# An antibody Fv meets a heavy-metal-associated domain

The starting design is an antibody Fv modelled against a heavy-metal-associated domain-containing protein from the Parcubacteria group. All structures and binding changes here are computational predictions, not experimental observations.

Target: MPSKSMATSTFKVLHLDCQSCAMVMEGICEDTAGVTKAEVNSGKRIIVVEHEESVTPTALKQALDAEGYPVEVLTTPL

Starting design: VH: EVQLVESGGGLVKPGGSLKLSCTASGFTVEYQNLSWVRQTPEKRLEWVAFIKKESGEKYYPDTVKGRFTISRDNAENTLYLQMSSLKSEDTAIYYCARDQHGFLKYWGLGTTLTVSS VL: DIQMTQSPSSLSASLGGRVTITCKASQDVDLRLAWYQHKPGKGPRLLIHYAIVSLPGIPSRFSGSGSGRDYSFSISNLEPEDVATYYCLQRFTGMSFGAGTKLELK

The predicted pose of the binder on its target:
Amino acid sequence: MPSKSMATSTFKVLHLDCQSCAMVMEGICEDTAGVTKAEVNSGKRIIVVEHEESVTPTALKQALDAEGYPVEVLTTPL
Amino acid sequence: EVQLVESGGGLVKPGGSLKLSCTASGFTVEYQNLSWVRQTPEKRLEWVAFIKKESGEKYYPDTVKGRFTISRDNAENTLYLQMSSLKSEDTAIYYCARDQHGFLKYWGLGTTLTVSS
Amino acid sequence: DIQMTQSPSSLSASLGGRVTITCKASQDVDLRLAWYQHKPGKGPRLLIHYAIVSLPGIPSRFSGSGSGRDYSFSISNLEPEDVATYYCLQRFTGMSFGAGTKLELK
């Protein structure tokens, strides 16, 4: 079977009020099928998500927004 | 709606075997981290098995390693716990549970195993 | 294995009062700690995860705090529906529950 193609999506975190909130955001992303890793960089106020190409940045944004963690999709490197 | 329904509990003699089932609805078992947790007669909660989403990698505490096997049937959307070499200390209510955001959020109502002569 | 020492084993408190339950881990669990409410005939209910974050729909009178090895859970303004057994769970390595705290009303 062919290997699945992987991608990385990056999001600007609009409100990051606590360290535990960062952990919740990572968990929300990691709940999504096809996501292998999510990591918040608190200093840059971004979350970086590694996932299969079938996972869309819009789906990840919607999952985070729905839980009250608003983000913006970043389309280019910072 | 996420639901988990355990079944297959009963009375078994020491040394016996039993297989528990957990039928899931509202999600696909392949894509979620799933666990079996038991409540002893002393009201302690003990984790007994874990299966990782997608890869299906399995983990057990030493107390049951080699005697218990977690598995899933993705076509039937069902989680299993195969138990063998049962001991009296395995008497408990057994729950299946699903992770949300890294912790066990969704639980069934449990199924009771009694190991007694 | 991480041992979770939960105190006290039981509590008796009045309606409208406040109680506090503690869990001490045998090693640092880095906020990978949750609090559960368990009533007979039901599965445990997750109240708080990552030590301090309440799940959606959980009343604000339930709160958590702590870091490292030392964690606390409090219920203020106690109501009759709070009668239950409460457990902490660490998820830093493996899974370990505290022994539980049975809460009763006076």
């Amino acid at each position: 079977m062919p290997s699945k193609s992987m991608a990385t999506s990056t999001f600007k975190v609009l409100h990051l009020d606590c360290q535990s909130c960062a952990m919740v955001m990572e968990g929300i992303c990691e709940d999504t099928a096809g996501v292998t890793k999510a990591e918040v960089n608190s200093g840059k106020r971004i979350i970086v998500v590694e996932h299969e190409e079938s996972v869309t940045p819009t789906a990840l944004k919607q999952a985070l927004d729905a839980e009250g963690y608003p983000v913006e999709v970043l389309t280019t490197p910072l | 709606e996420v639901q988990l329904v355990e079944s297959g509990g009963g009375l078994v003699k020491p040394g016996g075997s039993l297989k528990l089932s957990c039928t899931a609805s509202g999600f696909t078992v392949e894509y979620q981290n799933l666990s079996w947790v038991r409540q002893t007669p002393e009201k302690r909660l003990e984790w007994v098995a874990f299966i990782k989403k997608e890869s299906g990698e399995k983990y057990y505490p030493d107390t049951v390693k080699g005697r218990f096997t977690i598995s899933r049937d993705n076509a039937e959307n069902t989680l299993y716990l195969q138990m063998s070499s049962l001991k009296s200390e395995d008497t408990a209510i057994y729950y299946c549970a699903r992770d949300q955001h890294g912790f066990l959020k969704y639980w069934g109502l449990g199924t009771t195993l009694t190991v007694s002569s | 294995d991480i041992q979770m020492t939960q105190s006290p084993s039981s509590l008796s408190a009045s309606l409208g009062g406040r109680v506090t339950i503690t869990c001490k881990a045998s090693q640092d669990v880095d906020l990978r700690l949750a609090w559960y409410q368990h009533k007979p005939g039901k599965g445990p209910r997750l109240l708080i995860h990552y030590a301090i974050v309440s799940l959606p729909g959980i009343p604000s009178r339930f709160s958590g705090s702590g870091s490292g090895r030392d964690y606390s859970f409090s219920i203020s303004n106690l109501e009759p529906e709070d009668v239950a057994t409460y457990y902490c769970l660490q998820r830093f390595t493996g899974m370990s529950f505290g022994a539980g705290t049975k809460l009763e009303l006076k």

Binder residues carry H: or L: for the heavy or light chain, and target residues have no prefix. Numbering runs sequentially along each chain.

The light chain covers a helical patch: L:Y50 lies against S20, M23 and V24, flanked by L:L31, L:R32, L:H49, L:I52 and L:V53. From CDR-H3, H:H101 touches G27, I28 and E67 and hydrogen-bonds to D31. Where the helix gives way to a loop, H:Y31 rests on A33, while H:K53 and H:E54 hydrogen-bond to the target's backbone.

Each candidate is compared with its parent, the best design so far.

## Around the M23 helix

The first candidate is H:Q100→Y + L:L31→I. The glutamine, in CDR-H3, only grazes D31 and E67, and the leucine, in CDR-L1, touches Q19 and M23. Predicted binding is improved, and this becomes the parent. H:Y100 hydrogen-bonds to E67, and L:I31 adds S20 to the leucine's contacts. Elsewhere, L:D30 gains a hydrogen bond to Q19 and H:E54 meets A33, though H:H101 stops packing against E67. Either mutation could account for the gain.

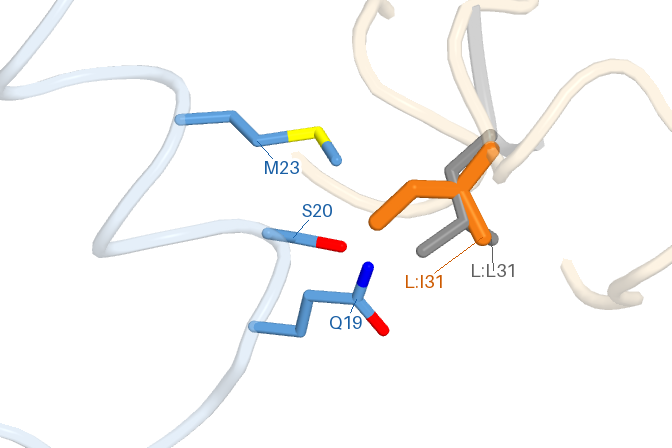
L:L31→I beside Q19, S20 and M23, with the old side chain gray, the new one orange and target residues blue. These views use one predicted model apiece and draw its polar contacts as dashes; the text follows the consensus of the predictions, so the two can differ.

Next comes L:I31→F + L:H49→V, changing that isoleucine and a framework histidine that brushes V24. It is expected to be a much weaker binder, and no reliable pose emerges. Phenylalanine may be too bulky beside the helix, but its effect is not isolated.

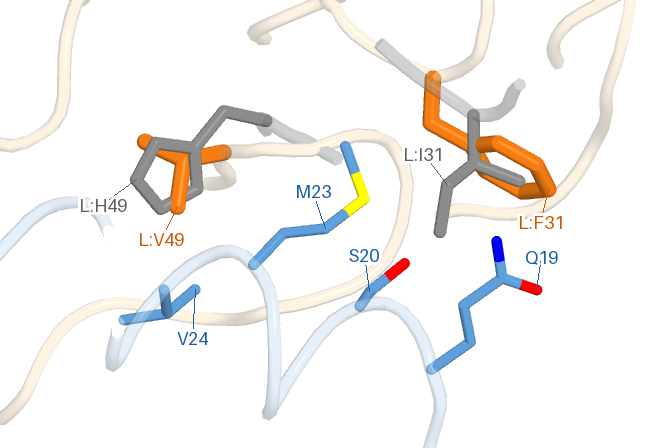
L:I31→F + L:H49→V with Q19, S20, M23 and V24.

In H:S55→D + L:R32→E, the CDR-H2 serine has no lasting contact, while the CDR-L1 arginine leans on M23. The pair is predicted to be strongly deleterious, leaving the Fv's placement uncertain. Both mutations add negative charge, plausibly unwelcome at a site containing E26, E30, D31 and E67.

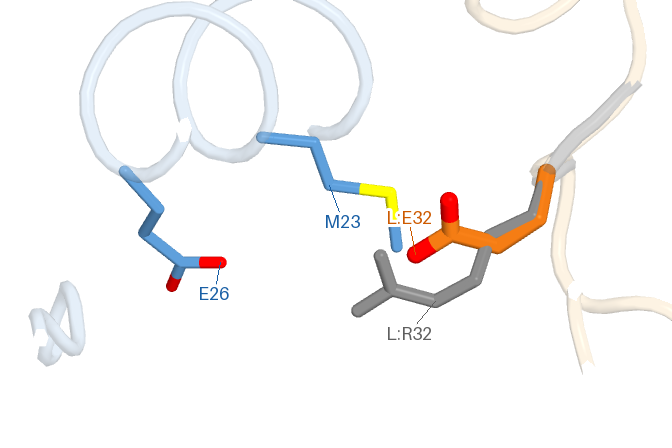
L:R32→E near M23 and E26, overlaid on the parent's pose.

H:Y31→R + L:Y50→D replaces the CDR-H1 tyrosine on A33 and the CDR-L2 tyrosine across S20, M23 and V24. This is expected to hurt badly. The pose is unresolved, but trading aromatic rings for charges probably sacrifices nonpolar packing.

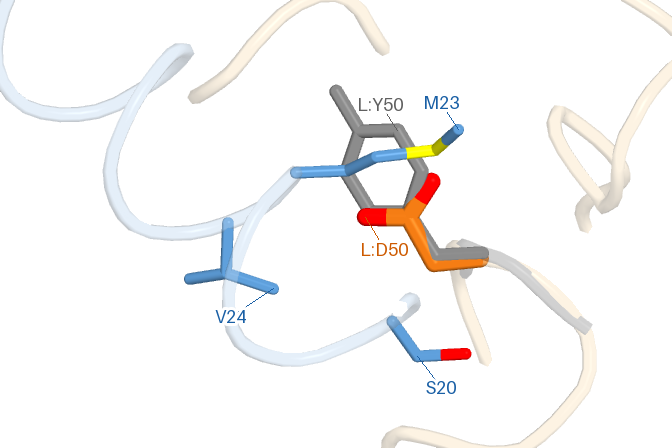
L:Y50→D near S20, M23 and V24, overlaid on the parent's pose.

L:V53→P alters a CDR-L2 valine that touches S20 and V24. Predicted binding is sharply reduced, with no dependable placement. Proline restricts the backbone and lacks an amide hydrogen, so it may distort the loop that also carries L:Y50.

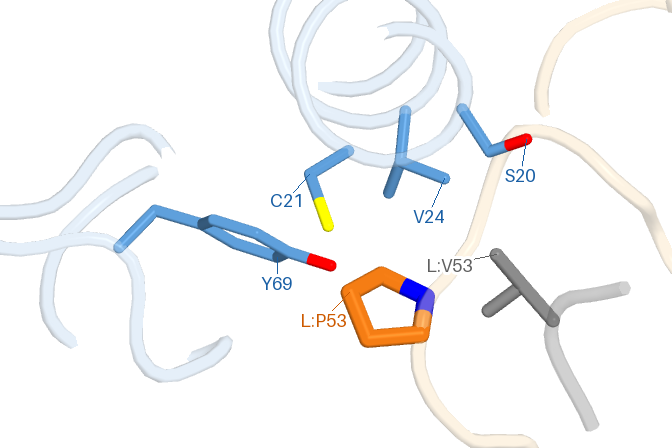
L:V53→P near S20, C21, V24 and Y69, overlaid on the parent's pose.

## CDR-H3 and the acidic patch

H:G102→R puts a long side chain where glycine only skims D31. It is predicted to stabilize the complex and is carried forward. The arginine lies along E26, forms salt bridges with E26 and E30, and hydrogen-bonds to the backbone of A38. Its reach and positive charge likely let it use acidic groups that glycine cannot.

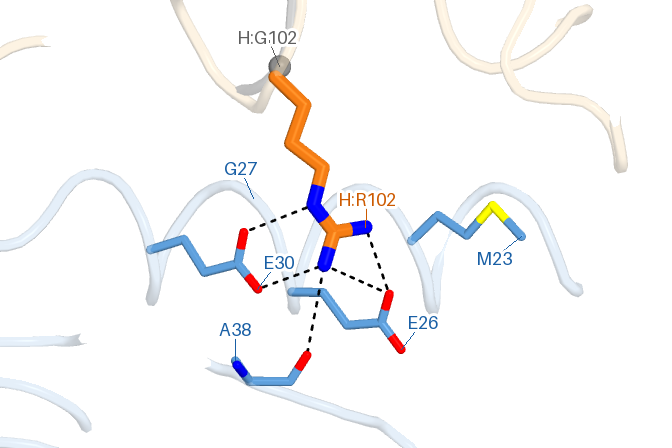
H:G102→R with M23, E26, G27, E30 and A38.

In this parent, H:Y100 makes only light contact with D31 and E67, while L:I31 still spans Q19, S20 and M23. Changing both, H:Y100→E + L:I31→L is expected to give a far weaker binder. The glutamate finds no steady partner, the restored leucine touches only M23, and L:D30 loses its bond to Q19. Charge repulsion and looser packing may both contribute.

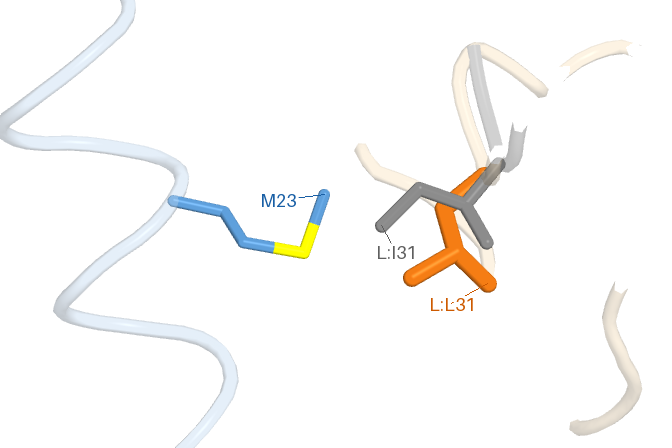
L:I31→L beside M23, with the parent overlaid on the candidate's pose.

H:Y100→D changes only that tyrosine beside D31 and E67. It is predicted to destabilize the complex severely, and no clear pose remains. Since the tyrosine's contacts are light, repulsion from the neighboring carboxylates is a reasonable explanation.

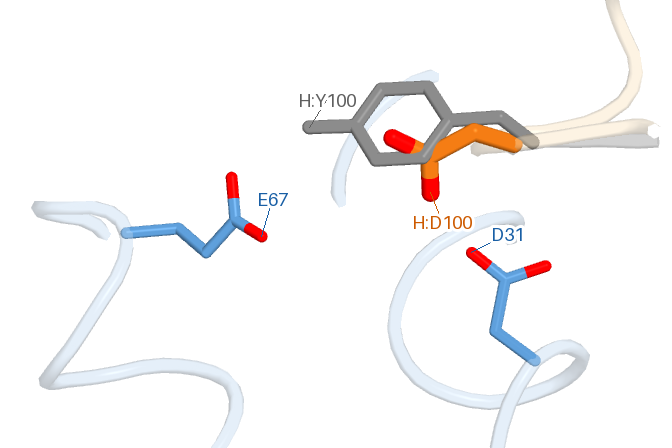
H:Y100→D with D31 and E67.

## The A33 loop and the Q19 edge

H:K53→Y replaces the CDR-H2 lysine that hydrogen-bonds to the backbone of E30, T32 and V35. The mutation is predicted to be highly deleterious, and the Fv cannot be placed with confidence. Lysine's ammonium group suits the exposed carbonyls at a helix end, an arrangement tyrosine probably cannot reproduce.

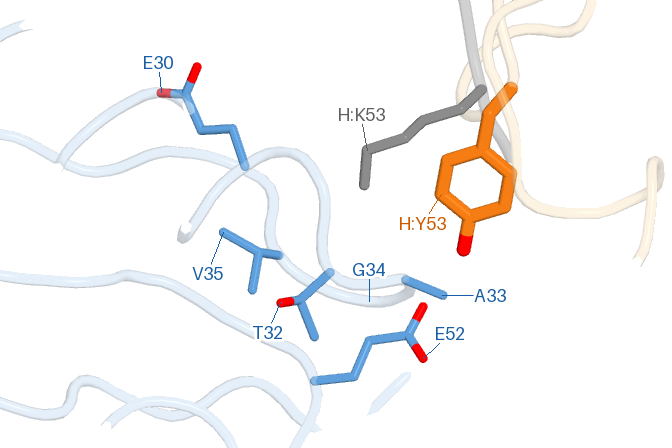
H:K53→Y with E30, the T32–V35 loop and E52.

H:Y31→T + L:D30→N alters the ring on A33 and the CDR-L1 aspartate bonded to Q19. Predicted binding is greatly reduced. Both contacts may suffer, but without a trustworthy pose the cause stays open.

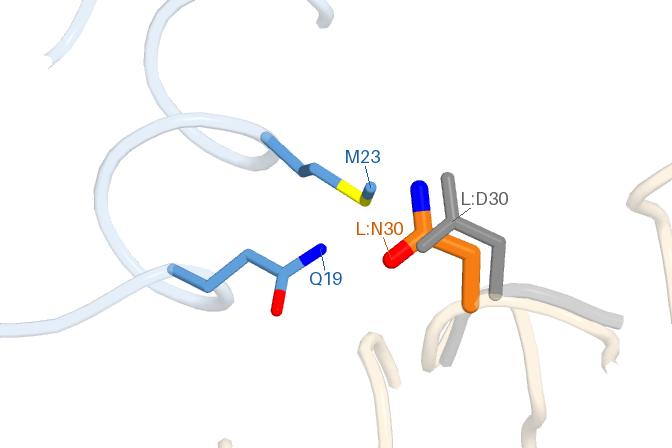
L:D30→N near Q19 and M23, overlaid on the parent's pose.

## CDR-L2 and the charged surface

H:Y100→R + L:Y50→N swaps the tyrosine grazing D31 and E67 and the one covering S20, M23 and V24. The combination is expected to hurt considerably. H:R100 does form salt bridges with D31 and E67, but L:N50 keeps only the hydrogen bond from its backbone to S20. H:H101 loses its G27 contact and side-chain bond to D31, and L:V53 leaves S20. The lost contacts seem to outweigh the new charge pairing.

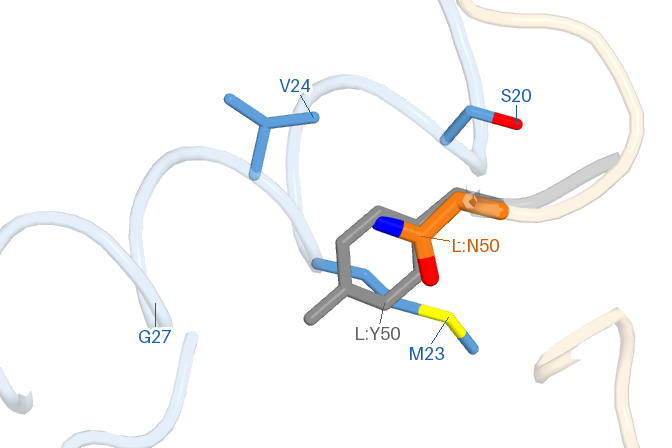
L:Y50→N with S20, M23, V24 and G27.

L:Y50→W puts a larger ring on the same patch. It is expected to be a much weaker binder. Tryptophan retains the tyrosine's contacts, so these do not explain the result. Farther away, H:E54 loses packing on A33, H:R102 loses packing on E26, and H:H101 loses its side-chain bond to D31. The extra bulk may shift the whole Fv.

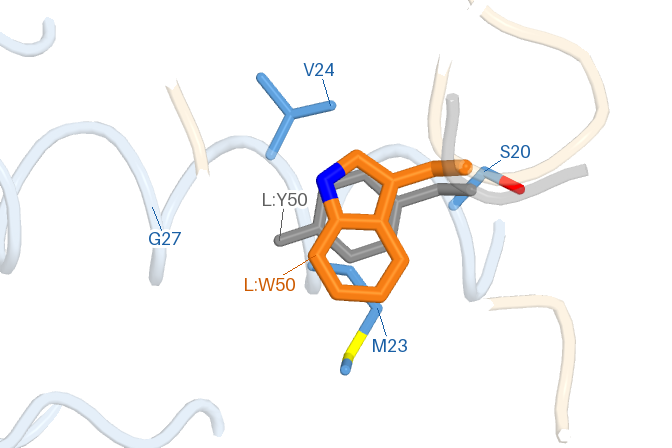
L:Y50→W with S20, M23, V24 and G27.

H:E54→K reverses the charge of a CDR-H2 glutamate that touches A33, bonds to the G34 backbone and sits near the like-charged E52. It is predicted to be strongly deleterious. Lysine gains a salt bridge to E52 but approaches K4 and gives up the loop contacts. H:K53 also loses its T32 bond, and H:R102 its packing on E26. Holding the loop apparently matters more than relieving the repulsion.

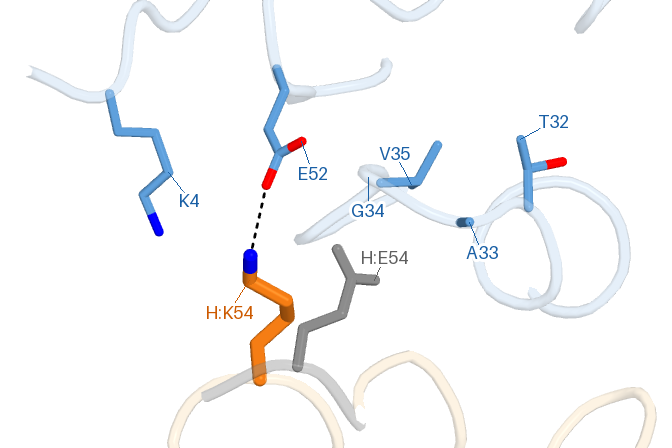
H:E54→K with K4, the T32–V35 loop and E52.

H:R102→W + L:I31→W replaces the arginine paired with E26 and E30 and the isoleucine on Q19, S20 and M23. Predicted binding is heavily reduced, with no settled pose. Lost salt bridges and crowding are both plausible causes.

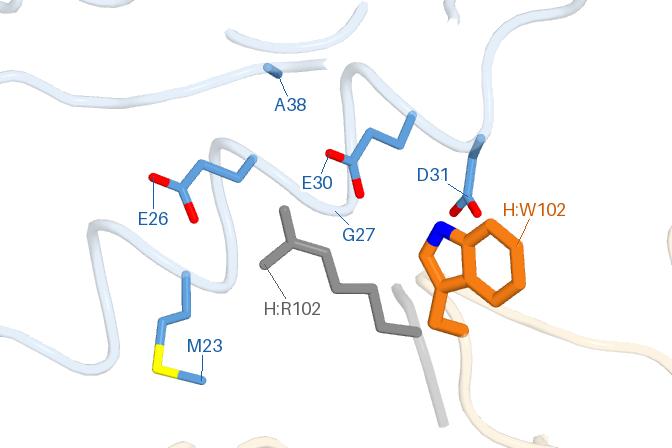
H:R102→W with M23, E26, G27, E30, D31 and A38.

H:Y100→R + L:Y50→L again changes the tyrosine near D31 and E67 and the one on the M23 patch. It is predicted to destabilize the complex greatly, and the geometry is uncertain. Hydrophobicity alone may not substitute for L:Y50, although the arginine is never tested separately.

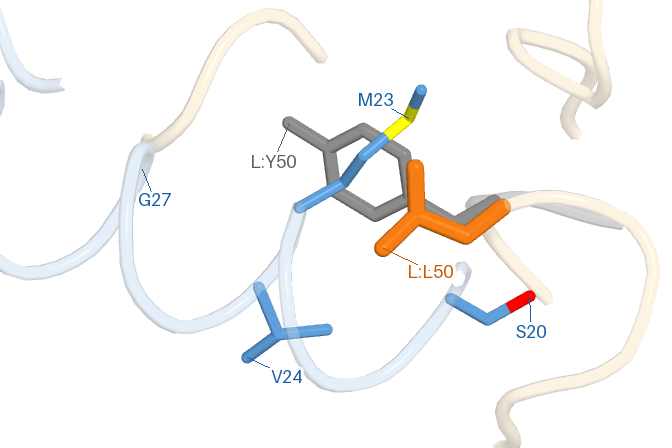
L:Y50→L near S20, M23, V24 and G27, overlaid on the parent's pose.

## The rim and the end of the helix

H:E30→Y + L:H49→M changes a CDR-H1 glutamate with no steady contact and the framework histidine at the edge of V24. The pair is expected to help, and it becomes the parent. The contacts do not show why: the tyrosine has no steady partner either, and methionine only brushes V24. Removing a negative charge may favor the acidic target site, or methionine may better suit its nonpolar neighbor.

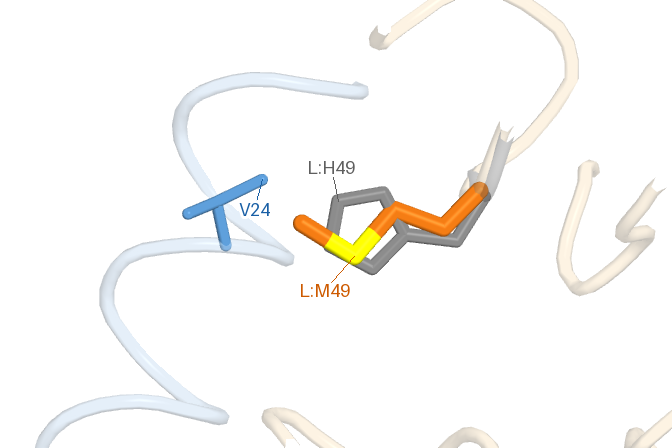
L:H49→M beside V24.

H:K53→T + L:I31→N replaces the lysine bonded to E30, T32 and V35 and the isoleucine against Q19, S20 and M23. This is expected to be a far weaker binder, with no convincing pose. Threonine probably falls short of the carbonyls, and asparagine may pack poorly on M23.

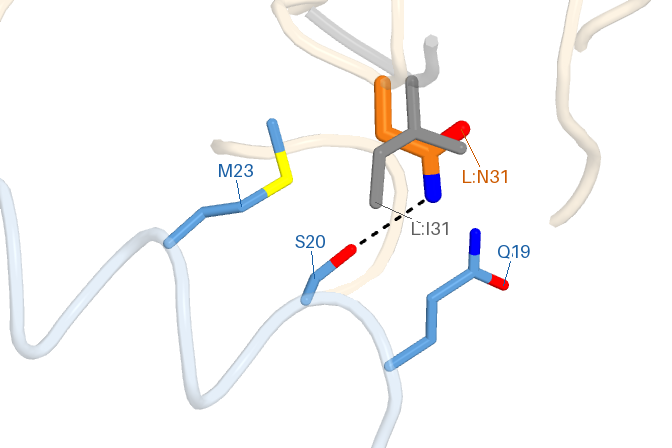
L:I31→N with Q19, S20 and M23.

H:K53→G removes that backbone-binding side chain alone. Predicted binding is steeply reduced, and the placement is again unreliable. With both tyrosine and glycine faring poorly, the loss of lysine's hydrogen bonds is the likely common cause.

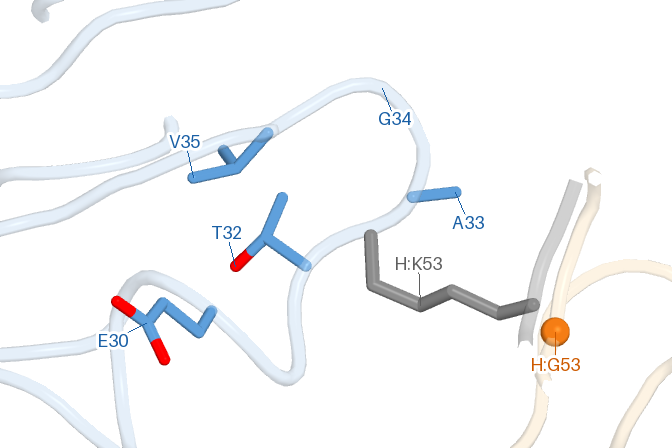
H:K53→G with E30 and the T32–V35 loop.

## The whole interface

The best design carries H:E30→Y + H:Q100→Y + H:G102→R + L:L31→I + L:H49→M. It is expected to be a much stronger binder than the start, and its interface is modelled with confidence.

Final design: VH: EVQLVESGGGLVKPGGSLKLSCTASGFTVYYQNLSWVRQTPEKRLEWVAFIKKESGEKYYPDTVKGRFTISRDNAENTLYLQMSSLKSEDTAIYYCARDYHRFLKYWGLGTTLTVSS VL: DIQMTQSPSSLSASLGGRVTITCKASQDVDIRLAWYQHKPGKGPRLLIMYAIVSLPGIPSRFSGSGSGRDYSFSISNLEPEDVATYYCLQRFTGMSFGAGTKLELK

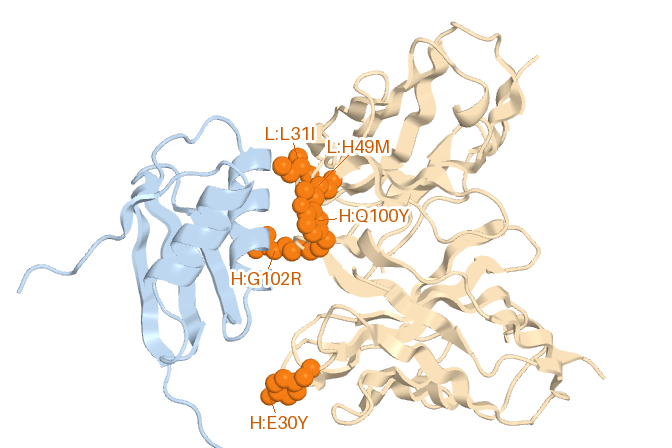
The final complex, with the target pale blue, the binder pale orange and side chains that differ from the start as orange spheres.

On the Q19–V24 patch, the predictions favor closely fitted packing: tyrosine at L:50, isoleucine at L:31 and valine at L:53, supported by L:I52 on S20 and L:D30 bonding to Q19. On the acidic patch, they favor arginine at H:102 to pair with E26 and E30, with H:H101 hydrogen-bonding to D31 and E67, and H:Y100 within bonding reach of E67. At the helix end and loop, they favor lysine at H:53 and glutamate at H:54 to hold the backbone, with H:Y31 against A33.

They argue against adding negative charge near the acidic patch, especially at H:100, and against replacing H:K53, enlarging L:Y50 or putting proline at L:53. A new salt bridge is not enough in itself: candidates that gain one while losing existing packing and hydrogen bonds are predicted to bind much more weakly.